# Tuning a nanobody against UPF0213 protein NMB0361

A glutamine sits on a helix of UPF0213 protein NMB0361, from Pseudomonadota, with an amide that can both give and accept hydrogen bonds. The site around it includes helical leucines and a strand with neighbouring glycines. Every structure and binding outcome here is computed, and none has been measured in an assay.

Target sequence: MNASNWSVYLILCENSAFYCGISPNPQQRLAAHTTGKGAKYTRVFKPVAMRIVAGGMDKGTALRQEIAVKKLTAAQKRQLWEQAEKMPSET

Starting nanobody: QWQLVESGGGLVQAGGSLRLSCTASGFTVSSYLMGWYRQTAGNEREWVAFIYAAGVTIYADSVKGRFTISRDNAKNTVYLQMNSLKPEDTAVYYCAADDARRGLASWGQGTPVTVSS

A model of the two together, with the target as the first chain:
Amino acid sequence: MNASNWSVYLILCENSAFYCGISPNPQQRLAAHTTGKGAKYTRVFKPVAMRIVAGGMDKGTALRQEIAVKKLTAAQKRQLWEQAEKMPSET
Amino acid sequence: QWQLVESGGGLVQAGGSLRLSCTASGFTVSSYLMGWYRQTAGNEREWVAFIYAAGVTIYADSVKGRFTISRDNAKNTVYLQMNSLKPEDTAVYYCAADDARRGLASWGQGTPVTVSS
């Protein structure tokens, strides 16, 4: 099995929308989004918080999940968000 | 300790249906991300479907519209209803549980499914 350290995450942005991404290092990825080096979306709509919604997977699985999560409605993404544990940086 | 036991696999004709079951012990299925993967000989495991603790479901494109993941919390069991089966669905199917906080996955022993043409 290939390396299984990829996570799917959601970022709550200042416009109350969610950005979905994947990373093998979500803490580093949050720092990139926060400093404007992450993605075009999070440069325009600043990140408020990040939560991991799935972890422990290979990159291919994470990519396929990212695609599926991006197709969810805002309400469904909110449900994933509310069930996900806060990352330490939120407190 | 966490344990997952898959059942319900077998031989089925193309166009047929099977329902796979995954009974968990050591944890509550409604508290974690649960899912199904499958593996053919010589290949990596392929993600099939997830059900999140909140009840949201997602599917791989290859099975969307044909497979349904669900759970019965009273029985601590996750199901995969597989309809309109194709020979390409032939694989060993694995149930998995994922603790997103720790990034760990637990796996069952697998249940083989053969779809004959």

Numbering runs sequentially along each chain, without an antibody scheme. In the starting model, the binder's Y52 hydrogen-bonds to that glutamine, Q65, while its W47, F50 and I58 rest against it. The binder's CDR2 loop mostly covers the helices, and CDR3 lies by the strand. Each trial is made from and compared with the reference, the best design so far.

## Trial 1: D98L

The binder's D98, in CDR3, lies against target G55 and hydrogen-bonds to its backbone. With leucine there, predicted binding is far stronger, and this becomes the reference. L98 gives up the hydrogen bond and settles against target G56 and M57. This stretch probably suits a nonpolar side chain better than a charge, which is costly to strip of water.

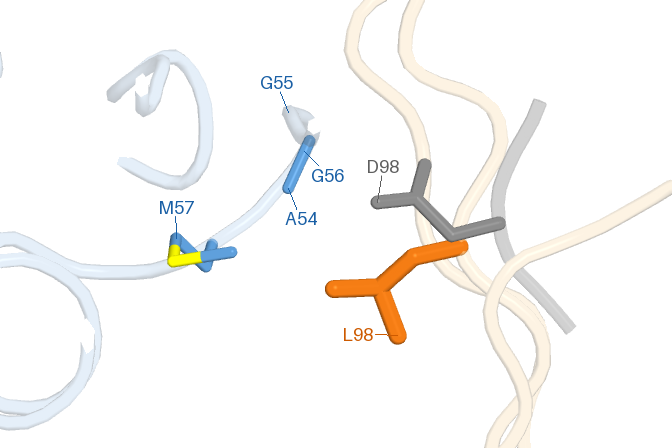
D98L beside target G55, G56 and M57, with the old side chain gray, the new one orange and target residues blue. These views use one predicted model apiece and draw its polar contacts as dashes; the text counts only contacts that most of the models share.

## Trial 2: A54S+L98N+L104K

Binder A54 touches target Q79 and Q83, L98 covers target G56 and M57, and L104 grazes G56. The variant comes out far behind in the prediction. S54 keeps alanine's partners, but N98 trades leucine's packing for a hydrogen bond to the target's G55 backbone. That trade is a plausible cause, though the mutations are not separated.

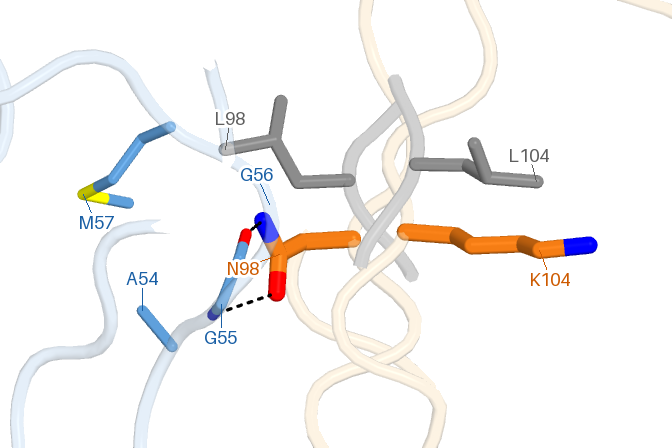
L98N and L104K near target G55, G56 and M57.

## Trial 3: G103S

Binder G103 only brushes target S4, N5 and G56. Serine leaves predicted binding about the same, and the reference stands. Its contacts are just as faint, perhaps because its hydroxyl cannot reach a partner.

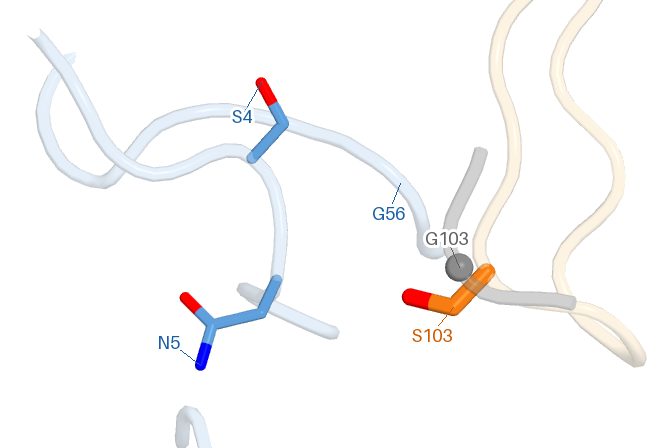
G103S alongside target S4, N5 and G56.

## Trial 4: T57I+G103N

Binder T57 has no lasting contact with the target, and G103 sits loosely by target S4, N5 and G56. The predicted effect is positive, and both mutations enter the reference. N103 leans on target N5 and hydrogen-bonds to the backbones of N5 and G56, while I57 still lacks a steady partner. An amide bridging loop and strand is the likelier explanation, although neither mutation is tested alone.

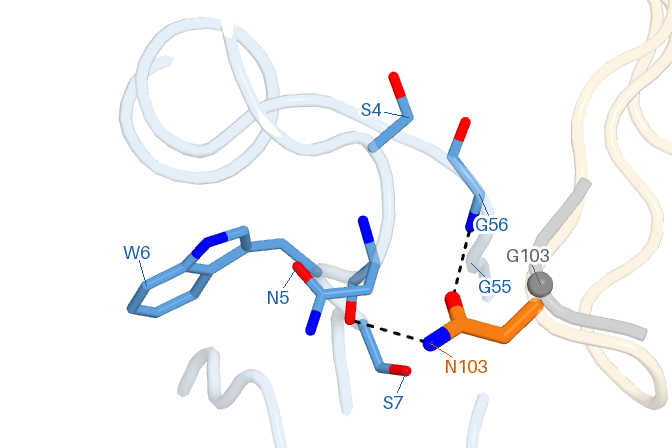
G103N among target S4, N5, W6 and G56.

## Trial 5: L104N

Binder L104 makes only glancing contact with target G56. The asparagine variant comes out about level in the prediction and is not kept. N104 skims target S4, G55 and G56, suggesting a position too peripheral for polarity to matter much.

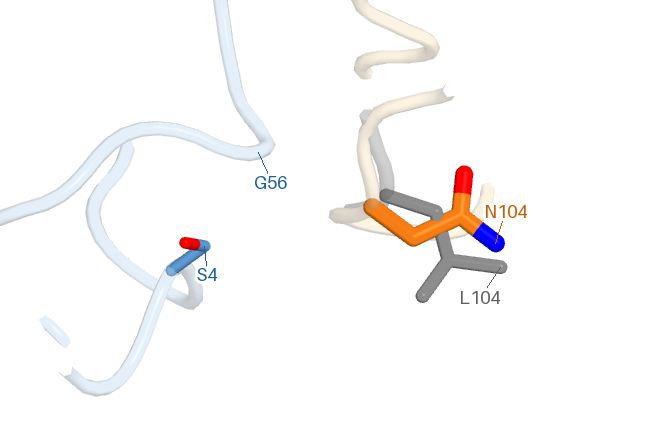
L104N next to target S4 and G56.

## Trial 6: L98E+N103L+A105Q

In the binder, L98 rests on target G56 and M57, N103 bridges target N5 and G56, and A105 brushes G56. The result is a much poorer predicted binder. E98 lies against target A54 and G55, hydrogen-bonding to the latter's backbone. L103 cannot form the bridge, and Q105 gains packing against G56. As with aspartate and asparagine, a backbone bond from position 98 seems a poor substitute for leucine's fit, though the other mutations may contribute.

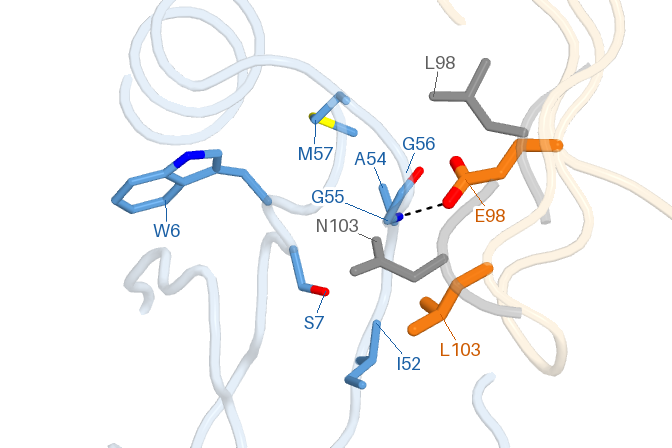
N103L and L98E with target S7, I52 and A54 through M57.

## Trial 7: Y52V+N103F+L104Y

Binder Y52 hydrogen-bonds to target Q65 and touches L80. In CDR3, N103 bonds to the backbones of target N5 and G56, and L104 grazes G56. Predicted binding is far weaker. The nanobody cannot be placed reliably, so there are no new contacts to read. Losing hydrogen-bonding groups in both loops while adding bulk to CDR3 may be too much.

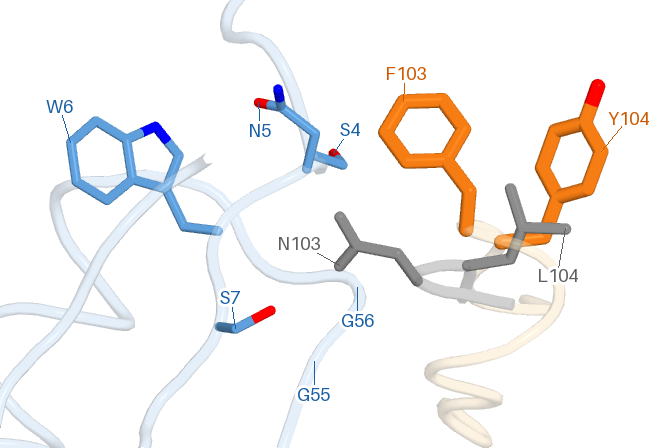
N103F and L104Y, with the variant overlaid on the earlier design's pose, near target N5, G55 and G56.

## Trial 8: Y52F+L98N+A105M

Binder Y52 meets target Q65 and L80, L98 meets target G56 and M57, and A105 hardly reaches G56. This combination falls far behind in the prediction. F52 packs against target V53 and L80 but has no hydroxyl for Q65. N98 again bonds to the target's G55 backbone, and M105 only skims the strand. Either the lost Q65 bond or the lost leucine packing could explain the drop.

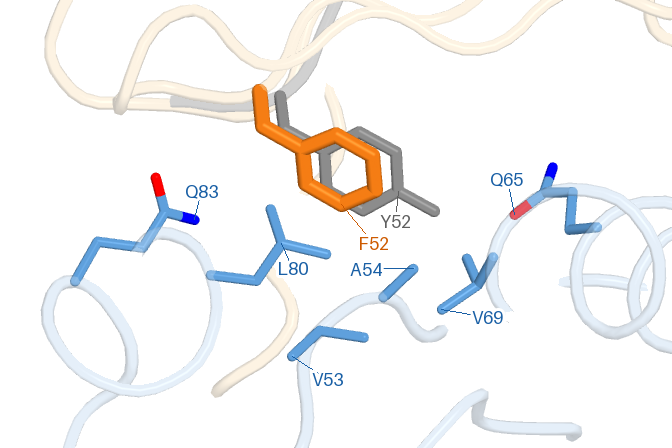
Y52F amid target V53, Q65 and L80.

## Trial 9: Y52F+N103G

Both binder residues make hydrogen bonds, Y52 to target Q65 and N103 to the backbones of target N5 and G56. The predicted effect is strongly negative, and no trustworthy arrangement of the complex emerges. Earlier designs dock with glycine at 103, which casts suspicion on the missing tyrosine hydroxyl, though the losses may compound.

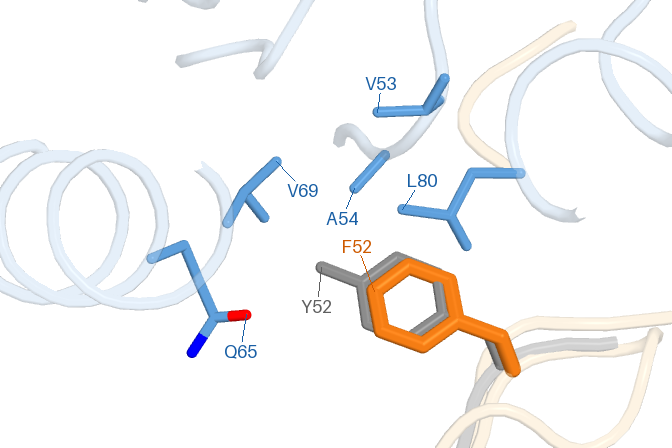
Y52F, with the variant superimposed on the earlier design's pose, beside target V53, Q65 and L80.

## Trial 10: F50Y+I58D+N103S

Binder F50 lies on target T61 and Q65, I58 on target A68 and L72, and N103 links target N5 and G56. The variant is a far poorer predicted binder, with no dependable placement. One likely problem is aspartate at 58, which would put a charge against a nonpolar patch. Serine may also be too short to maintain the link from 103.

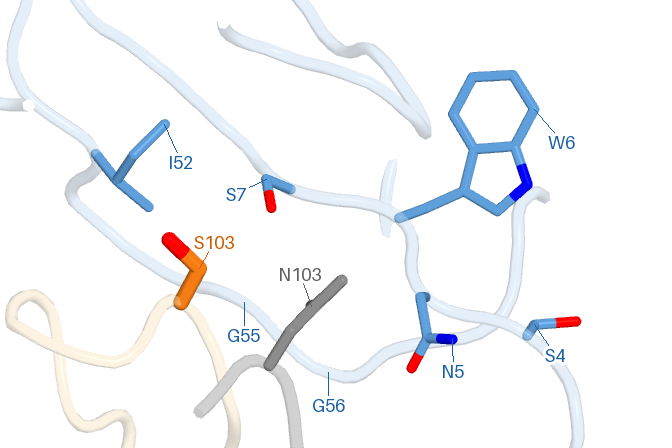
N103S near target S4, N5, G55 and G56.

## Trial 11: A53T+I58W

Binder A53 touches target Q83, while I58 fits against target A68 and L72. Predicted binding is much weaker, and the model leaves the binding geometry uncertain. Tryptophan is hydrophobic but may be too large for isoleucine's space. A penalty from the branched threonine cannot be excluded.

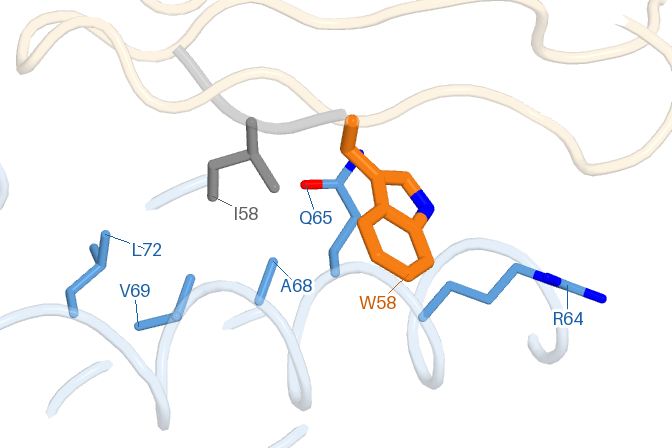
I58W by target Q65, A68, V69 and L72.

## Trial 12: F50Y+R101K

Binder F50 contacts target T61 and Q65, and R101 forms a salt bridge with target E85. The predicted effect is roughly neutral, so the reference is unchanged. Y50 keeps the ring's partners and adds target M57, whereas K101 finds no stable contact. Either both mutations are mild, or a gain offsets a loss.

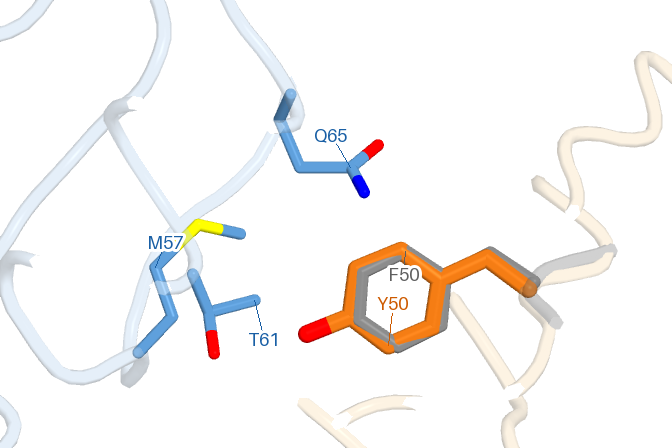
F50Y with target M57, T61 and Q65.

## Trial 13: V56I+D99S+N103L

Binder V56 nestles among target L72, Q79 and L80, D99 has no steady partner, and N103 bonds to target N5 and G56. Predicted binding hardly changes, and the mutations are not kept. I56 touches target L72, Q76 and L80, and the backbone of S99 hydrogen-bonds to that of target G55. L103 loses asparagine's bonds, so that bridge appears dispensable when other contacts compensate.

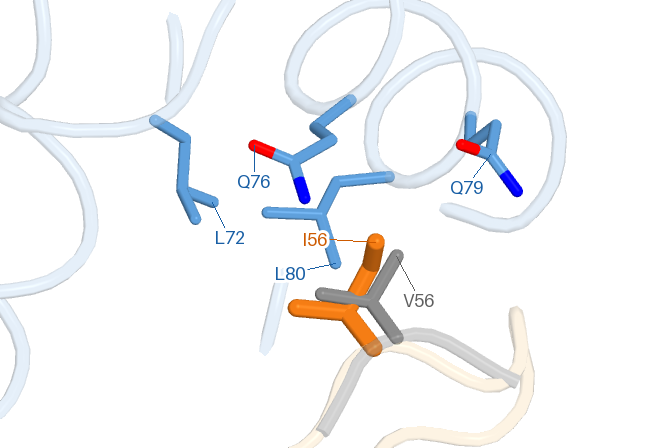
V56I among target L72, Q76, Q79 and L80.

## Trial 14: A54V+R101Y

Binder A54 sits against target Q79 and Q83, and R101 pairs with target E85. The design comes out behind in the prediction. V54 retains the same neighbours, Y101 makes no lasting contact, and binder A53 loses touch with Q83. Since trial 12 loses the salt bridge without a net penalty, the bulk of the new side chains may matter more.

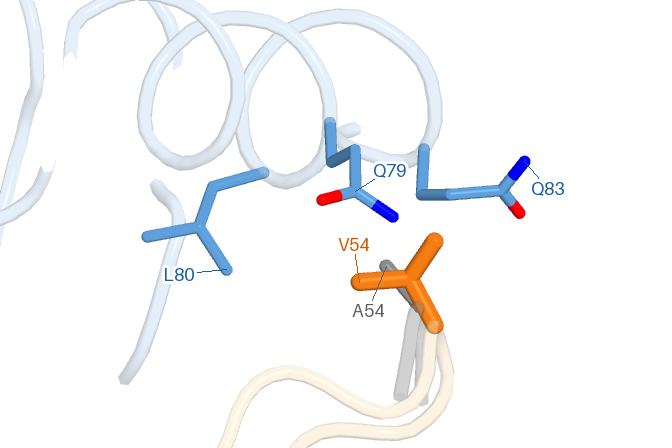
A54V beside target Q79, L80 and Q83.

## Trial 15: F50L

The ring of binder F50 rests on target T61 and Q65. Leucine makes predicted binding far weaker, and the complex can no longer be modelled with confidence. Because tyrosine is tolerated in trial 12, this position seems to need a broad aromatic face, which leucine lacks despite being hydrophobic.

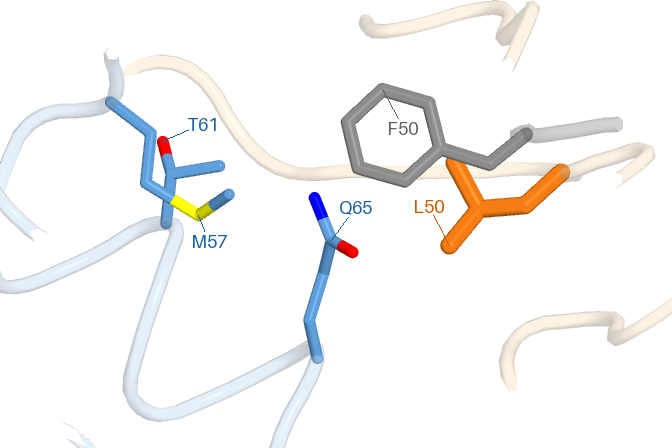
F50L near target M57, T61 and Q65.

## Trial 16: A53K+A54S+V56I

In the binder's CDR2, A53 touches target Q83, A54 touches target Q79 and Q83, and V56 meets target L72, Q79 and L80. The variant is a better predicted binder and becomes the reference. K53 still rests on Q83, now hydrogen-bonds to its backbone, and forms a salt bridge with target E85. S54 keeps its partners, while I56 exchanges target L72 for Q76. Lysine's reach and charge offer a plausible explanation, but the gain belongs to the set.

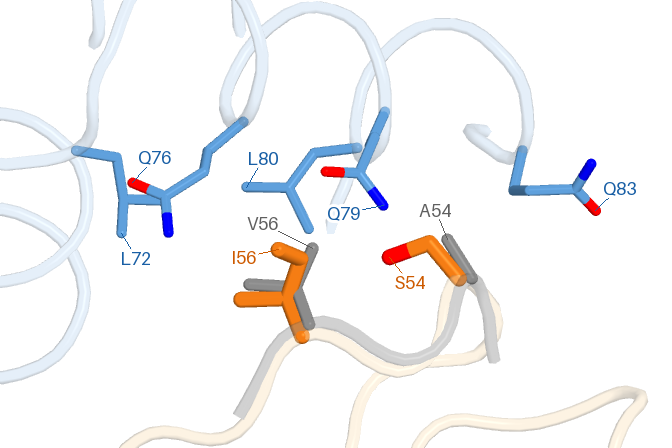
V56I and A54S with target L72, Q76, Q79, L80 and Q83.

## Trial 17: L33V

Binder L33, in CDR1, leans on target A54. Valine finishes about even in the prediction and is not adopted. The shorter side chain just grazes target V53 and A54. Elsewhere, binder A100 gains contact with target I52 and K53 loses its salt bridge. Neither leucine's packing nor that bridge appears essential.

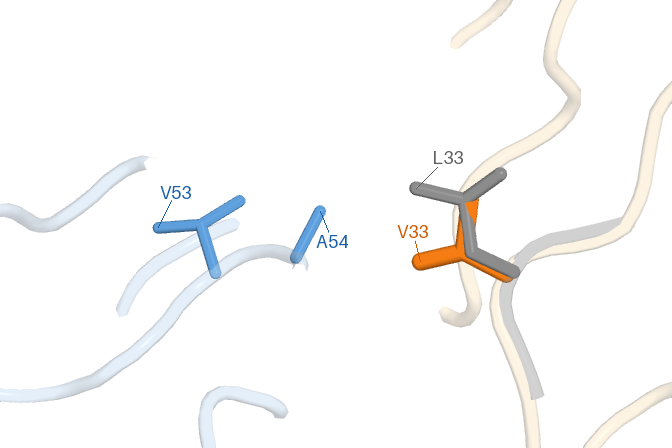
L33V next to target V53 and A54.

## Trial 18: I56L+N103T

Binder I56 lies against target Q76, Q79 and L80, and N103 ties target N5 to G56. The predicted effect is large and negative. L56 touches target L72 and L80, T103 loses the backbone bonds, and binder K53 no longer pairs with target E85. Unlike trial 13, no new backbone bond offsets the loss at 103, which may explain the drop together with leucine's different branching.

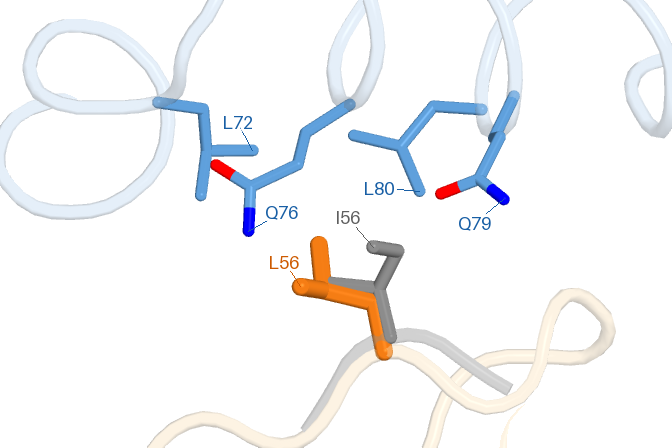
I56L amid target L72, Q76, Q79 and L80.

## What this target wants from a binder

The best design is the one from trial 16. It carries A53K+A54S+V56I+T57I+D98L+G103N, its interface is confidently modelled, and its predicted binding is far stronger than that of the starting nanobody.

Final sequence: QWQLVESGGGLVQAGGSLRLSCTASGFTVSSYLMGWYRQTAGNEREWVAFIYKSGIIIYADSVKGRFTISRDNAKNTVYLQMNSLKPEDTAVYYCAALDARRNLASWGQGTPVTVSS

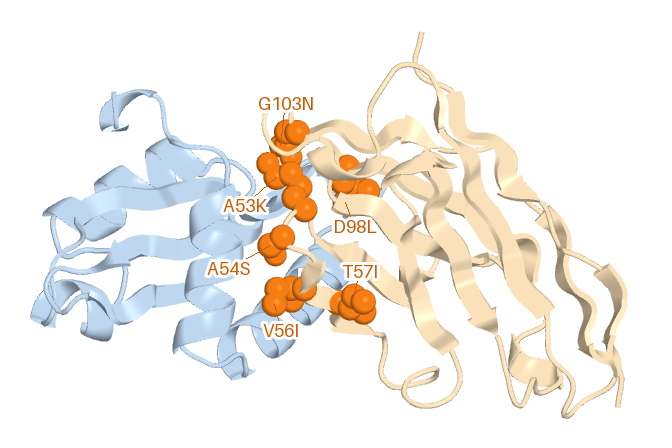
The whole final complex, with the target pale blue, the binder pale orange and side chains that differ from the start as orange spheres.

The predictions most clearly favor leucine at binder position 98, against target G56 and M57, and an aromatic ring at 50, over target T61 and Q65. Single mutations support both. Combined mutations suggest keeping tyrosine at 52 for its bond to Q65, and a medium-sized nonpolar side chain at 58 by target A68. The binder's W47 also covers this helix but is never varied.

Around that core, the predictions favor asparagine at 103 for the backbones of target N5 and G56. They also favor lysine at 53, serine at 54 and isoleucine at 56 as a group, facing target Q76 through E85. Binder positions 33 and 104 each tolerate a substitution.

The choices to avoid, on these predictions, are leucine at 50 and polar or acidic residues at 98. With less certainty, the same goes for charge or great bulk at 58 and for removing the hydroxyl at 52.